Student: The target is a LuxR family transcriptional regulator, and the binder, an antibody Fv, covers a largely helical surface crowded with arginines. These are the sequences I start from.

Target: MSPRQAECLFWVQQGKSSRDIGTILGVSHRIIERHVFRACAKLGVRTRLQAVLRARSLGLIADPPGRNGTGRVS

Starting design: VH: QVKLQQSGAEFVKAGASVKLSCKTSGYQGREVYYHWVKQSPGQGLEWIGEIITDDGEVNYNQKFKGKATLTVDKSSSTAYMHLNSLTSEDSAVYYCTSAGPDFESWGQGTTVTVSS VL: DIELTQSPLSLPVSLGDQASISCTSSQSSLNDDHYYYPHWYLQKPGQSPKLLIYTEAQFDSGVPDRFSGSGSGTDFTLKISRVEAADLGIYFCSQEQILGDTFGGGTKLEIK

A model of the two together, with the target as the first chain:
């Protein structure tokens, strides 16, 4: 999974839409959608929620800011 | 205005290869992605694959894996598609498309004609 | 893999008629954003396809109000409330998928 794909999933886990992430990262939301789609393919899952869960389980993305870290699965 | 200018028509023999180009103008400094689409008479539109300029990674339609290779030259804003081992079934119009925050542009198409 | 089936294949109309074009996906969208509709394109003779409707009717500027998209799940419809000569051509639906994009087979909107 590329660094950009991990960055996209980090924001997805915070409930950001592809349009929100595009604004945050200064790129088209359509590019964000392609990165998330490729992340799903590489992680062997079908949805962005599943991609977030799999990436957290594998330690590929960090918890969102402002959390205690409780509930993290490694 | 974002414009995609595709390379000229190709007339080639079966077994040969071609490299099609797609140059983007009127857009600077932002990451884009390119799609390539095949239009055959009577078969409609087929998605070949995509390339994202951010990391140069490519995603192919399974049907076109091994047939098509997508690349991009960021310095010239030009996307390329290499088609190998051509047969008459590869004769078609090939489009490139690109999309950004508030645009989607299609090239004019490149006709590839493969003779036996 | 995902297939899109369009109907009808040909839709003869008189100018001023309402037209309705169907696009059915073999699988539901896997995107979590709740409202991804297929994209709709019009290809006029001798031209490249042009985007009409982007996702859930979030469209490119300049598309007339007489065009509307609707539907959910696997079944989607493009409607034209009053067909004009400029609307004639071949309509394609397209859907972005995790493993790539797919296109419908096309619907030709033509004069009776």
């Amino acid at each position: 999974m590329s660094p950009r794909q991990a960055e996209c999933l980090f924001w997805v886990q915070q409930g950001k839409s592809s349009r929100d992430i595009g604004t945050i990262l200064g790129v088209s939301h359509r590019i964000i959608e392609r990165h998330v789609f490729r992340a799903c393919a590489k992680l062997g899952v079908r949805t962005r929620l599943q991609a977030v869960l799999r990436a957290r389980s594998l330690g590929l993305i960090a918890d969102p800011p402002g959390r205690n870290g409780t509930g993290r699965v490694s | 205005q974002v414009k995609l200018q595709q390379s000229g028509a190709e007339f080639v023999k079966a077994g040969a290869s071609v490299k099609l180009s797609c140059k983007t103008s009127g857009y600077q400094g932002r990451e884009v992605y390119y799609h390539w689409v095949k239009q055959s008479p009577g078969q409609g539109l087929e998605w070949i694959g995509e390339i994202i300029t951010d990391d140069g990674e490519v995603n192919y339609n399974q049907k076109f894996k091994g047939k098509a290779t997508l690349t991009v030259d960021k310095s010239s804003s030009t996307a390329y598609m290499h088609l190998n081992s051509l047969t008459s079934e590869d004769s078609a119009v090939y489009y490139c498309t690109s999309a950004g925050p508030d645009f989607e542009s299609w090239g004019q198409g490149t006709t590839v004609t493969v003779s036996s | 893999d995902i297939e899109l089936t369009q109907s009808p294949l040909s839709l003869p109309v008189s100018l001023g008629d309402q037209a309705s074009i169907s696009c059915t996906s073999s699988q539901s969208s896997l995107n979590d954003d709740h409202y991804y509709y297929p994209h709709w394109y019009l290809q006029k003779p001798g031209q490249s396809p042009k985007l009409l409707i982007y996702t859930e009717a979030q469209f490119d500027s300049g598309v007339p109000d007489r065009f509307s998209g609707s539907g959910s799940g696997t079944d989607f419809t493009l409607k034209i409330s009053r067909v004009e000569a400029a609307d004639l051509g071949i309509y394609f639906c397209s859907q972005e998928q995790i493993l790539g994009d797919t296109f419908g087979g096309g619907t030709k909107l033509e004069i009776k």

What does that surface offer a binder?

Tutor: Mostly positive charge. R30, R34 and R38 recur throughout the contacts, with R4, K42 and R46 also in reach. Among them lie hydrophobic I31, F37 and A41, and polar S28 and H35. The starting design answers with acids: HC E50, D54, E57 and E104 and LC E96 and D101 all form salt bridges. I mark binder residues with HC or LC; a residue without a chain label belongs to the target. Numbering runs sequentially along each chain. The structures and binding outcomes are all computed, and nothing here was measured.

Student: The first variant has four substitutions: HC E31Q (CDR-H1), HC I52L (CDR-H2), LC L30Y (CDR-L1) and LC D101N (CDR-L3). HC E31 grazes V27 and I31, HC I52 packs against H35 and R38, LC L30 rests on R46, and LC D101 has a salt bridge with R34. How does it fare?

Tutor: It is inferior by the score, so the working design stays as it is. The model settles on no reliable pose, which leaves no new contacts to read. Losing two acids opposite so many arginines may contribute, but the four changes can't be separated.

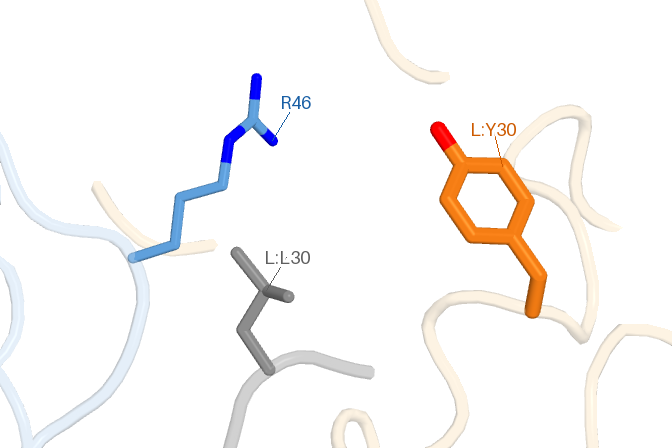
LC L30Y laid onto the starting design's pose, near target R46, with the old side chain in gray, the new one in orange and the target in blue. In every panel, a dashed line is a polar contact in that particular model; the discussion ignores those that don't recur across predictions.

Student: The next variant combines LC L30W with two CDR-L3 substitutions, LC Q97Y and LC I98L. LC L30 rests on R46, LC Q97 brushes R34 and F37, and LC I98 packs against C40, A41 and R46. What changes?

Tutor: Predicted binding is essentially unchanged, and none of the three is carried forward. LC W30 just reaches T47, while LC Y97 and LC L98 only graze F37. Elsewhere, HC E31 gains a hydrogen bond to H35 and packing against R4, but HC Y33 loses its contacts with R30. Perhaps these gains and losses offset each other.

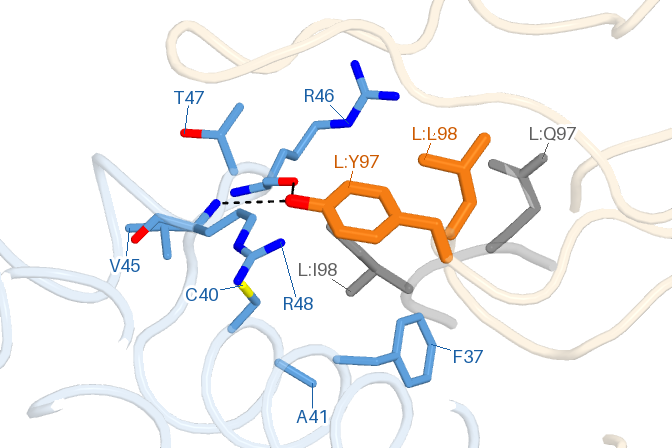
LC I98L and LC Q97Y beside target F37, C40, A41, V45, R46, T47 and R48.

Student: Now HC I52Q and HC D54W in CDR-H2, LC Y54T in the framework, and LC Q97E. HC I52 packs against H35 and R38. HC D54 has a salt bridge with R4 and also bonds to and packs against H35. LC Y54 lies on R30, and LC Q97 brushes R34 and F37. Does this help?

Tutor: No, the combination is predicted to be damaging, and the working design stands. Again there is no dependable pose to compare. One plausible factor is that neutral tryptophan can't replace the negative charge HC D54 offers R4.

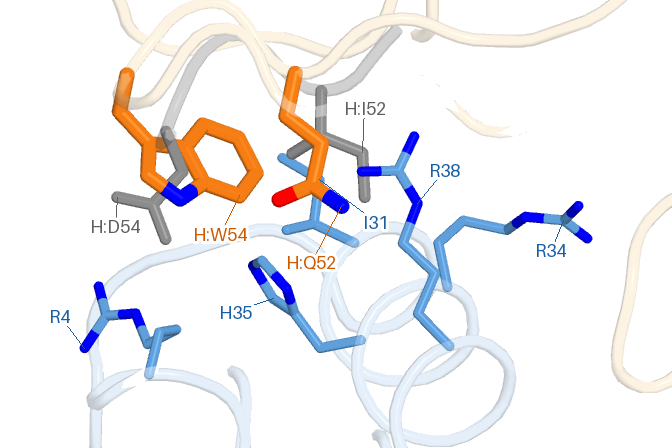
HC D54W and HC I52Q laid onto the earlier design's pose, with target R4, I31, R34, H35 and R38.

Student: The following variant has HC Y33F (CDR-H1), HC I52Y, and two CDR-H3 substitutions, HC A99L and HC P101G. HC Y33 hydrogen-bonds to R30 and packs against R30, I31 and R34. HC I52 covers H35 and R38, HC A99 touches R30, and HC P101 touches S28. What is the verdict?

Tutor: It is predicted to strengthen binding by a large margin. All four substitutions carry forward into the new working design. HC F33 gives up the hydrogen bond but packs against I31, R34, H35 and R38. HC Y52 stays on H35, and HC L99 covers R30, I31 and R34. HC G101 makes a backbone hydrogen bond to S28, and HC D102 now bonds to S28 and, through its backbone, to R30. The larger side chain at HC 99 probably helps by covering more surface, though no single change can claim the credit.

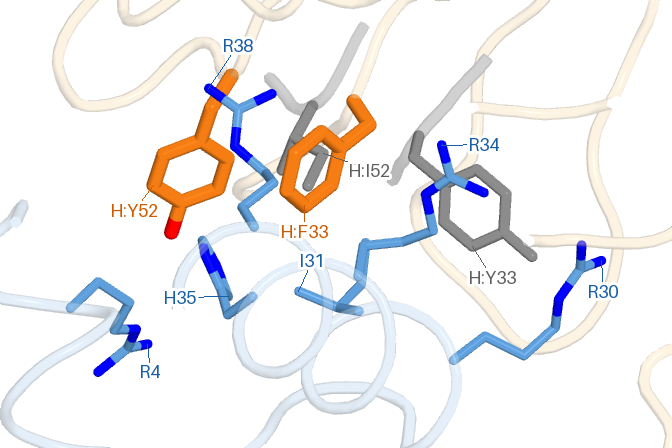
HC Y33F and HC I52Y with target R4, R30, I31, R34, H35 and R38.

Student: On that design, a variant tries HC Y52W, LC I98M and LC D101E. HC Y52 packs against H35, LC I98 against F37, C40, A41 and R46, and LC D101 has its salt bridge with R34. Where does it land?

Tutor: It is inferior by the score, and nothing is kept. HC W52 adds contact with I31, but LC M98 loses R46 and LC E101 finds no lasting partner. HC D102 also loses its bonds to S28 and R30. Glutamate keeps the charge at LC 101, so its extra length may be what suits the site poorly.

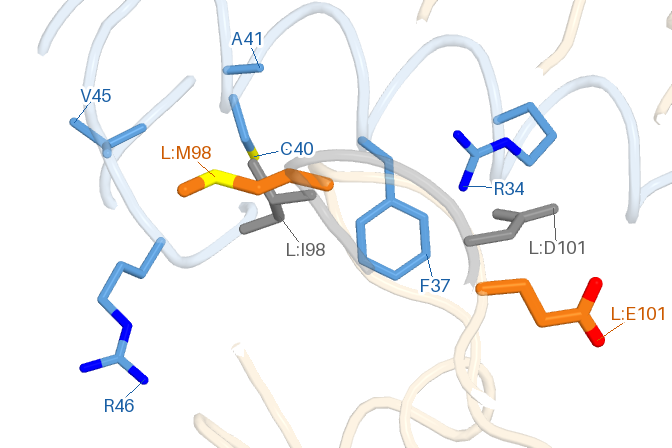
LC I98M and LC D101E with target R34, F37, C40, A41, V45 and R46.

Student: Next is a single substitution, LC I98V. LC I98 packs against F37, C40, A41 and R46. Does trimming it matter?

Tutor: It is predicted to be advantageous, so valine joins the working design. It touches the same four residues as isoleucine did, so the contacts don't explain the gain.

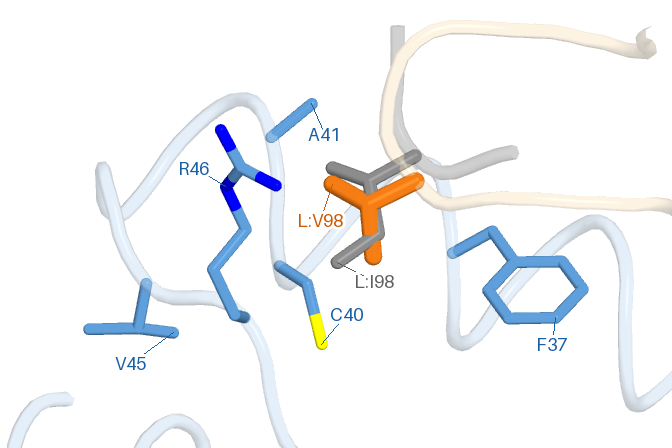
LC I98V with target F37, C40, A41, V45 and R46.

Student: Another single change, next door: LC L99I. LC L99 has no lasting contact with the target. What does the prediction say?

Tutor: Predicted binding is greatly reduced, and leucine stays. LC I99 makes no lasting contact either. The losses appear on the other chain: HC E31 and HC L99 no longer pack against I31, and HC D102 loses its hydrogen bond to S28. The two side chains are equal in size, so shape may matter here, though the contacts show only indirect effects.

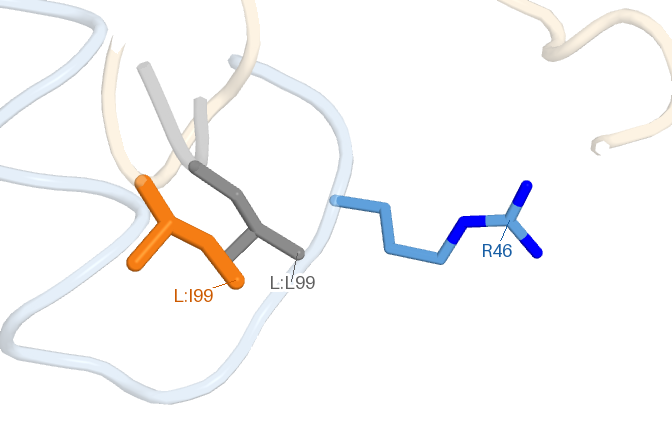
LC L99I with target R46.

Student: This variant has HC F33N, HC N59D (CDR-H2) and HC D102N (CDR-H3). HC F33 packs against I31, R34, H35 and R38, HC N59 grazes R38, and HC D102 bonds to S28 and, by its backbone, R30. Is it an improvement?

Tutor: It is predicted to be strongly harmful, so the working design is untouched. HC D59 does gain a salt bridge with R38, and HC N102 bonds to H29 instead. But HC N33 keeps only I31, probably because a small polar side chain can't cover what the aromatic ring did.

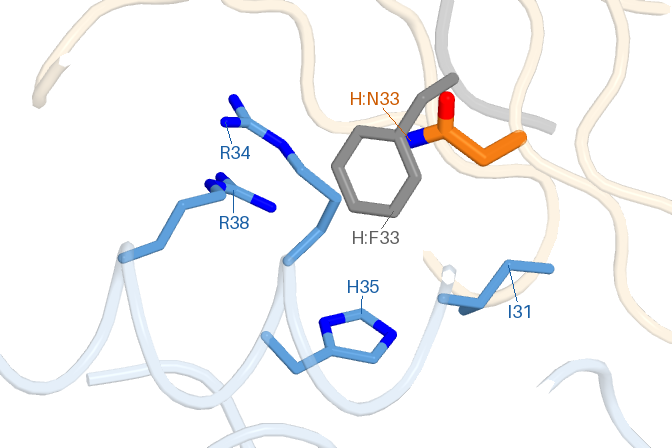
HC F33N with target I31, R34, H35 and R38.

Student: Then HC Y52L, LC Y36L (CDR-L1), LC T55S (CDR-L2) and LC D101E. HC Y52 packs against H35, LC Y36 against E33 and F37, LC T55 skims H29, and LC D101 pairs with R34. What follows?

Tutor: The set is predicted to weaken binding and is dropped. HC L52 only skims H35 and R38, and the three new light-chain residues hold no stable contact. HC L99 also loses R34. Giving up two aromatic side chains likely costs packing.

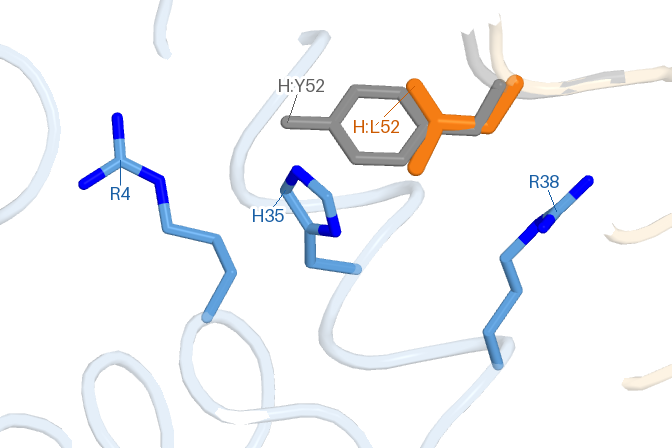
HC Y52L with target R4, H35 and R38.

Student: Now HC E57Y, HC G101H and HC E104Y. HC E57 has salt bridges with R38 and K42, a hydrogen bond to Q5, and both packing and a backbone hydrogen bond to R38. HC G101 has its backbone bond to S28, and HC E104 a salt bridge with R30. How does this score?

Tutor: Far below the working design, which remains in place. The binder shifts on the target, neither new tyrosine finds a stable contact, and HC H101 merely brushes S28. Removing two acids from a positive surface is a likely part of the cost.

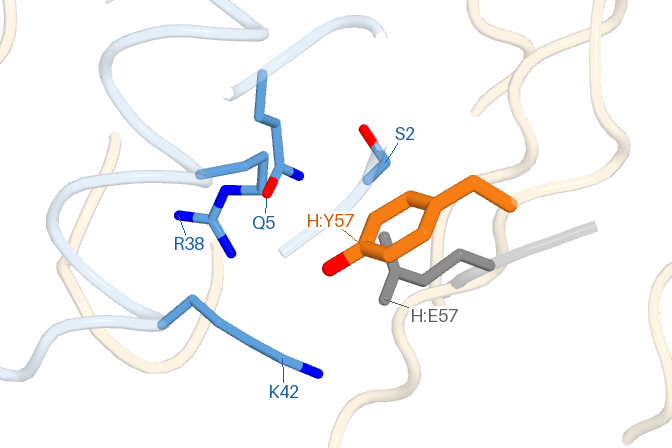
HC E57Y with target S2, Q5, R38 and K42.

Student: The next set is HC E31I, HC F33Y, HC Y52V and LC N31R (CDR-L1). HC E31 now has a salt bridge with R4, a hydrogen bond to H35, and packing against V27 and I31. HC F33 covers I31, R34, H35 and R38, and HC Y52 covers H35. LC N31 packs against R48 and bonds to its backbone. What happens?

Tutor: Predicted binding drops sharply, and none of these is adopted. HC Y33 gains a hydrogen bond to H35 but loses R38, HC I31 and HC V52 contact nothing reliably, and LC R31 moves to F37. Replacing an acid with a neutral residue, while adding an arginine to an arginine-rich site, probably hurts.

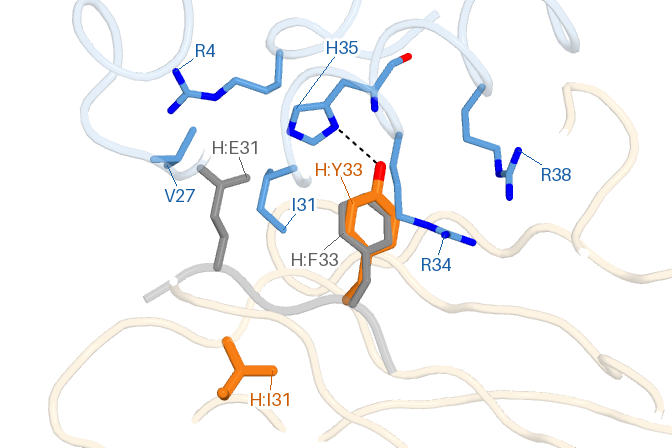
HC F33Y and HC E31I with target R4, V27, I31, R34, H35 and R38.

Student: Here HC E31D comes with LC N31S and LC V98G. HC E31 and LC N31 have the contacts just described, and LC V98 packs against F37, C40, A41 and R46. What is the result?

Tutor: It is superior by the score, and all three enter the working design. HC D31 and LC S31 only graze I31 and R48, while LC G98 makes a backbone hydrogen bond to R38. HC H35 now bonds to R34, and HC Y52 reaches R4 and I31. Against that, HC E57 loses its salt bridge with R38, HC F33 loses R38 and HC L99 loses R34. With so many trades, the contacts don't single out a cause.

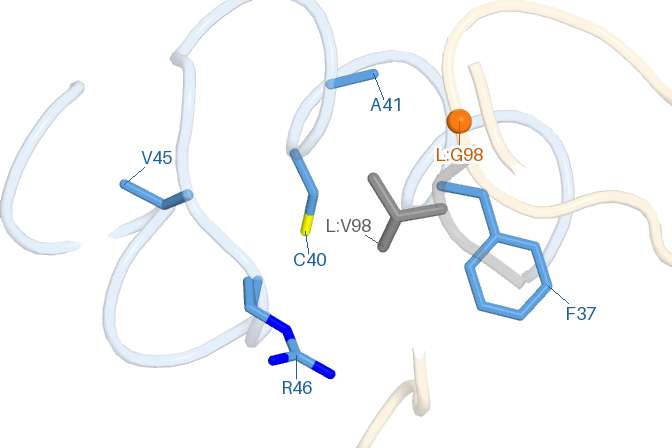
LC V98G with target F37, C40, A41, V45 and R46.

Student: A lone substitution in CDR-H3 comes next: HC G100S. HC G100 lightly touches S28 and I31. Is serine accepted?

Tutor: It is predicted to be badly damaging, so glycine stays. HC S100 has no stable contact and the pose shifts. HC D54 loses its salt bridge with R4, and HC Y52 loses R4 and I31, despite new contacts to R38 from HC F33, D55 and E57. Perhaps there is little room for even a small side chain.

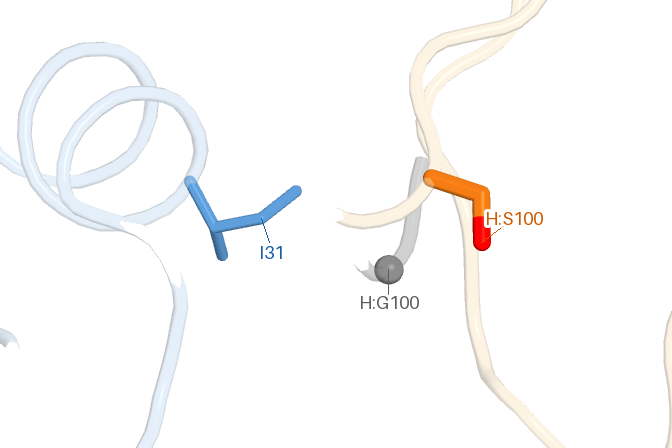
HC G100S with target I31.

Student: Now HC D54Y, LC Q97N and LC G100R. HC D54 has its salt bridge with R4, LC Q97 packs against F37, and LC G100 grazes R38. What does the model predict?

Tutor: Much weaker binding, so the working design holds. HC Y54 packs against P3 instead, LC N97 keeps F37, and LC R100 makes no stable contact. LC D32 loses R48 and L49. Exchanging an acid for a neutral residue and adding a positive one fits this surface poorly, I infer.

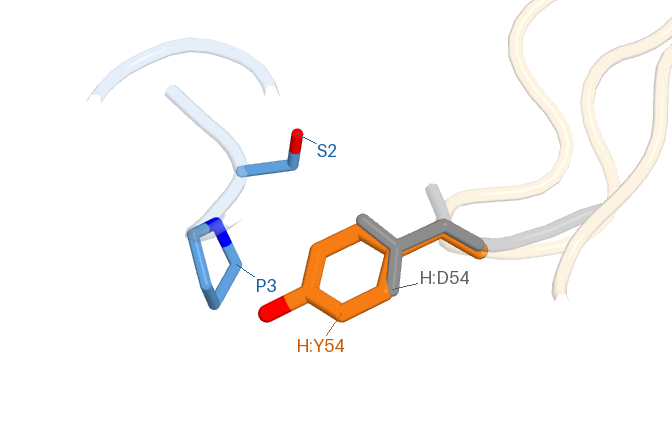
HC D54Y with target S2 and P3, with the old binder laid onto the new pose.

Student: This one has HC D102K, LC P38L (CDR-L1), LC E96D and LC Q97L. HC D102 bonds to S28 and H29 and, by its backbone, R30. LC P38 touches nothing lasting. LC E96 has salt bridges with R30 and R34, a backbone bond to R38, and packing on F37, which LC Q97 also covers. How does it do?

Tutor: It is inferior by a wide margin and is set aside. HC K102 keeps only the backbone bond, LC D96 loses R30 and the bond to R38, and LC L97 loses F37. A lysine facing so much positive charge is a likely liability.

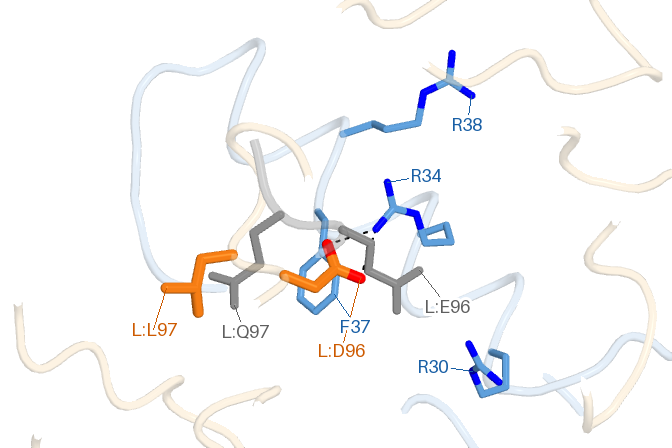
LC E96D and LC Q97L with target R30, R34, F37 and R38.

Student: Next are HC D55E (CDR-H2), HC F103L (CDR-H3), LC G98D and LC L99P. HC D55 skims S2, P3 and R4, and HC F103 skims R30. LC G98 and LC L99 each have a backbone hydrogen bond to R38, and LC L99 also packs against A41. What is the outcome?

Tutor: The variant is predicted to be severely harmful, and no change is retained. HC E55 packs against S2 and LC D98 against A41, but HC L103 loses R30 and LC P99 only skims R38. Both backbone bonds to R38 are gone, which may be part of the reason.

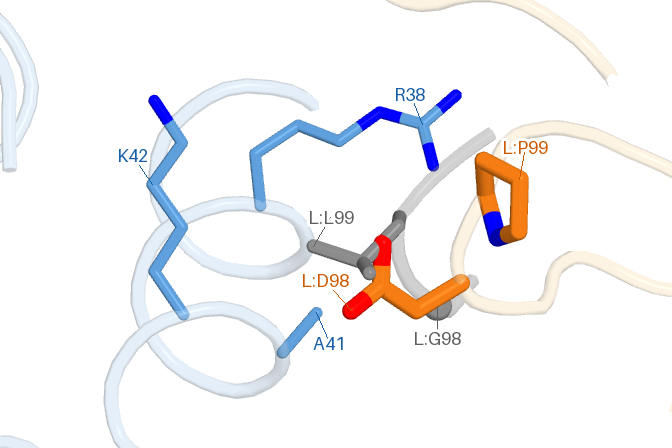
LC G98D and LC L99P with target R38, A41 and K42.

Student: Now HC L99E, HC G100S, LC D32I and LC E96D. HC L99 packs against R30 and I31, and HC G100 grazes S28 and I31. LC D32 packs against R48 and L49 and bonds to the backbone of L49. LC E96 has the contacts given before. Does the extra acid pay?

Tutor: Not in this company: predicted binding is greatly reduced, and the working design is kept. HC E99 does form a salt bridge with R34, and LC D96 pairs with R34 and R38 but not R30. HC S100 and LC I32 hold nothing stable. HC G100S is damaging by itself, so it probably contributes here.

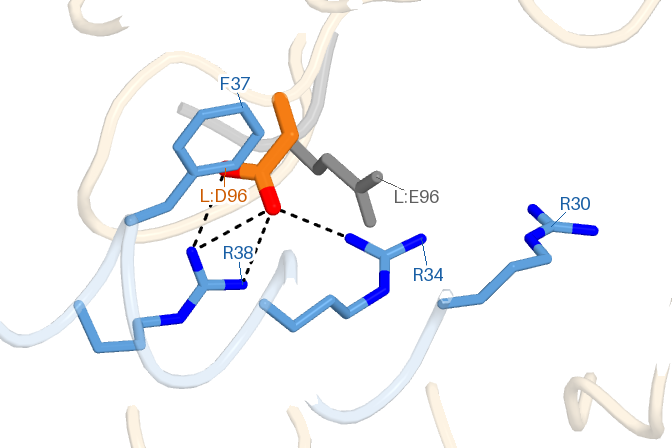
LC E96D with target R30, R34, F37 and R38.

Student: Another variant has HC D54Y, LC D32I, LC L99G and LC D101G. HC D54 pairs with R4, and LC D101 with R34 and R38. LC D32 and LC L99 have the contacts already described. Where does that leave us?

Tutor: With the same working design, since this variant is predicted to weaken binding severely. HC Y54 and LC G101 have no lasting contact, LC I32 skims R46 and T47, and LC G99 skims A41. HC E57 regains a salt bridge with R38, but three acids are lost, a likely cost on this surface.

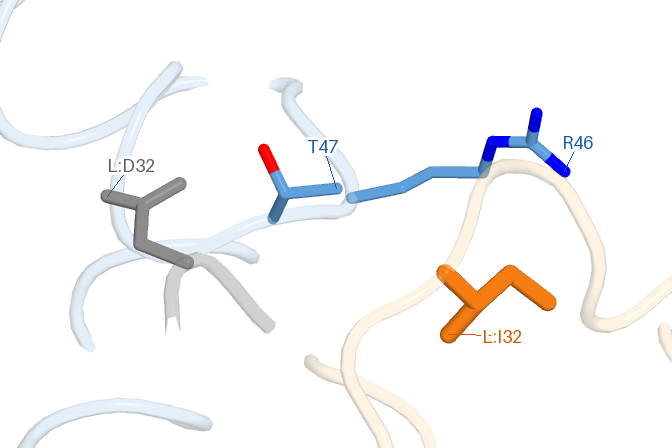
LC D32I with target R46 and T47, with the old binder laid onto the new pose.

Student: Which design comes out best overall?

Tutor: The one that took in HC E31D, LC N31S and LC V98G. Relative to the start it carries HC E31D, Y33F, I52Y, A99L and P101G, and LC N31S and I98G. Its predicted binding is far better than the starting design's.

Final design: VH: QVKLQQSGAEFVKAGASVKLSCKTSGYQGRDVFYHWVKQSPGQGLEWIGEIYTDDGEVNYNQKFKGKATLTVDKSSSTAYMHLNSLTSEDSAVYYCTSLGGDFESWGQGTTVTVSS VL: DIELTQSPLSLPVSLGDQASISCTSSQSSLSDDHYYYPHWYLQKPGQSPKLLIYTEAQFDSGVPDRFSGSGSGTDFTLKISRVEAADLGIYFCSQEQGLGDTFGGGTKLEIK

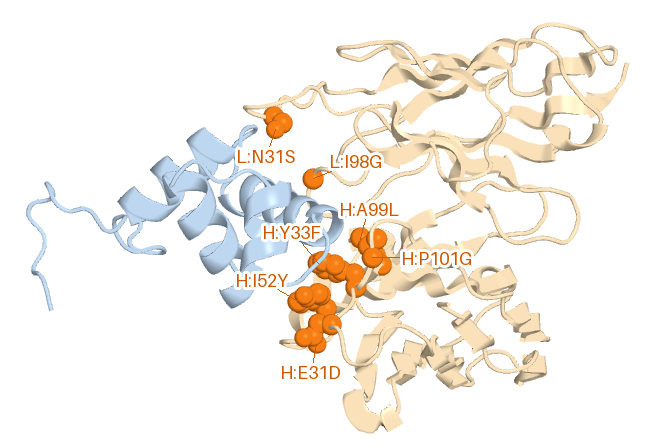
The whole final complex, with the target in pale blue, the binder in pale orange, and the side chains that differ from the start as orange spheres.

Student: So what does this target want from a binder?

Tutor: The predictions favor acids facing the arginines: HC E50, D54, E57 and D102, with LC D32, E96 and D101. Length seems to matter too, with glutamate preferred at LC 96 and aspartate at LC 101. Between the charges they favor packing: phenylalanine at HC 33, tyrosine at HC 52, leucine at HC 99, and probably the tyrosines at LC 36 and LC 54. HC 100 should stay glycine, and LC 99 leucine. At LC 98, valine and then glycine appear in improved designs, while variants with methionine or aspartate there do worse.

What to avoid is neutral replacements for the paired acids, added lysine or arginine, and a side chain at HC 100. Only LC I98V, LC L99I and HC G100S were tried alone, so the other preferences rest on combined changes and remain tentative.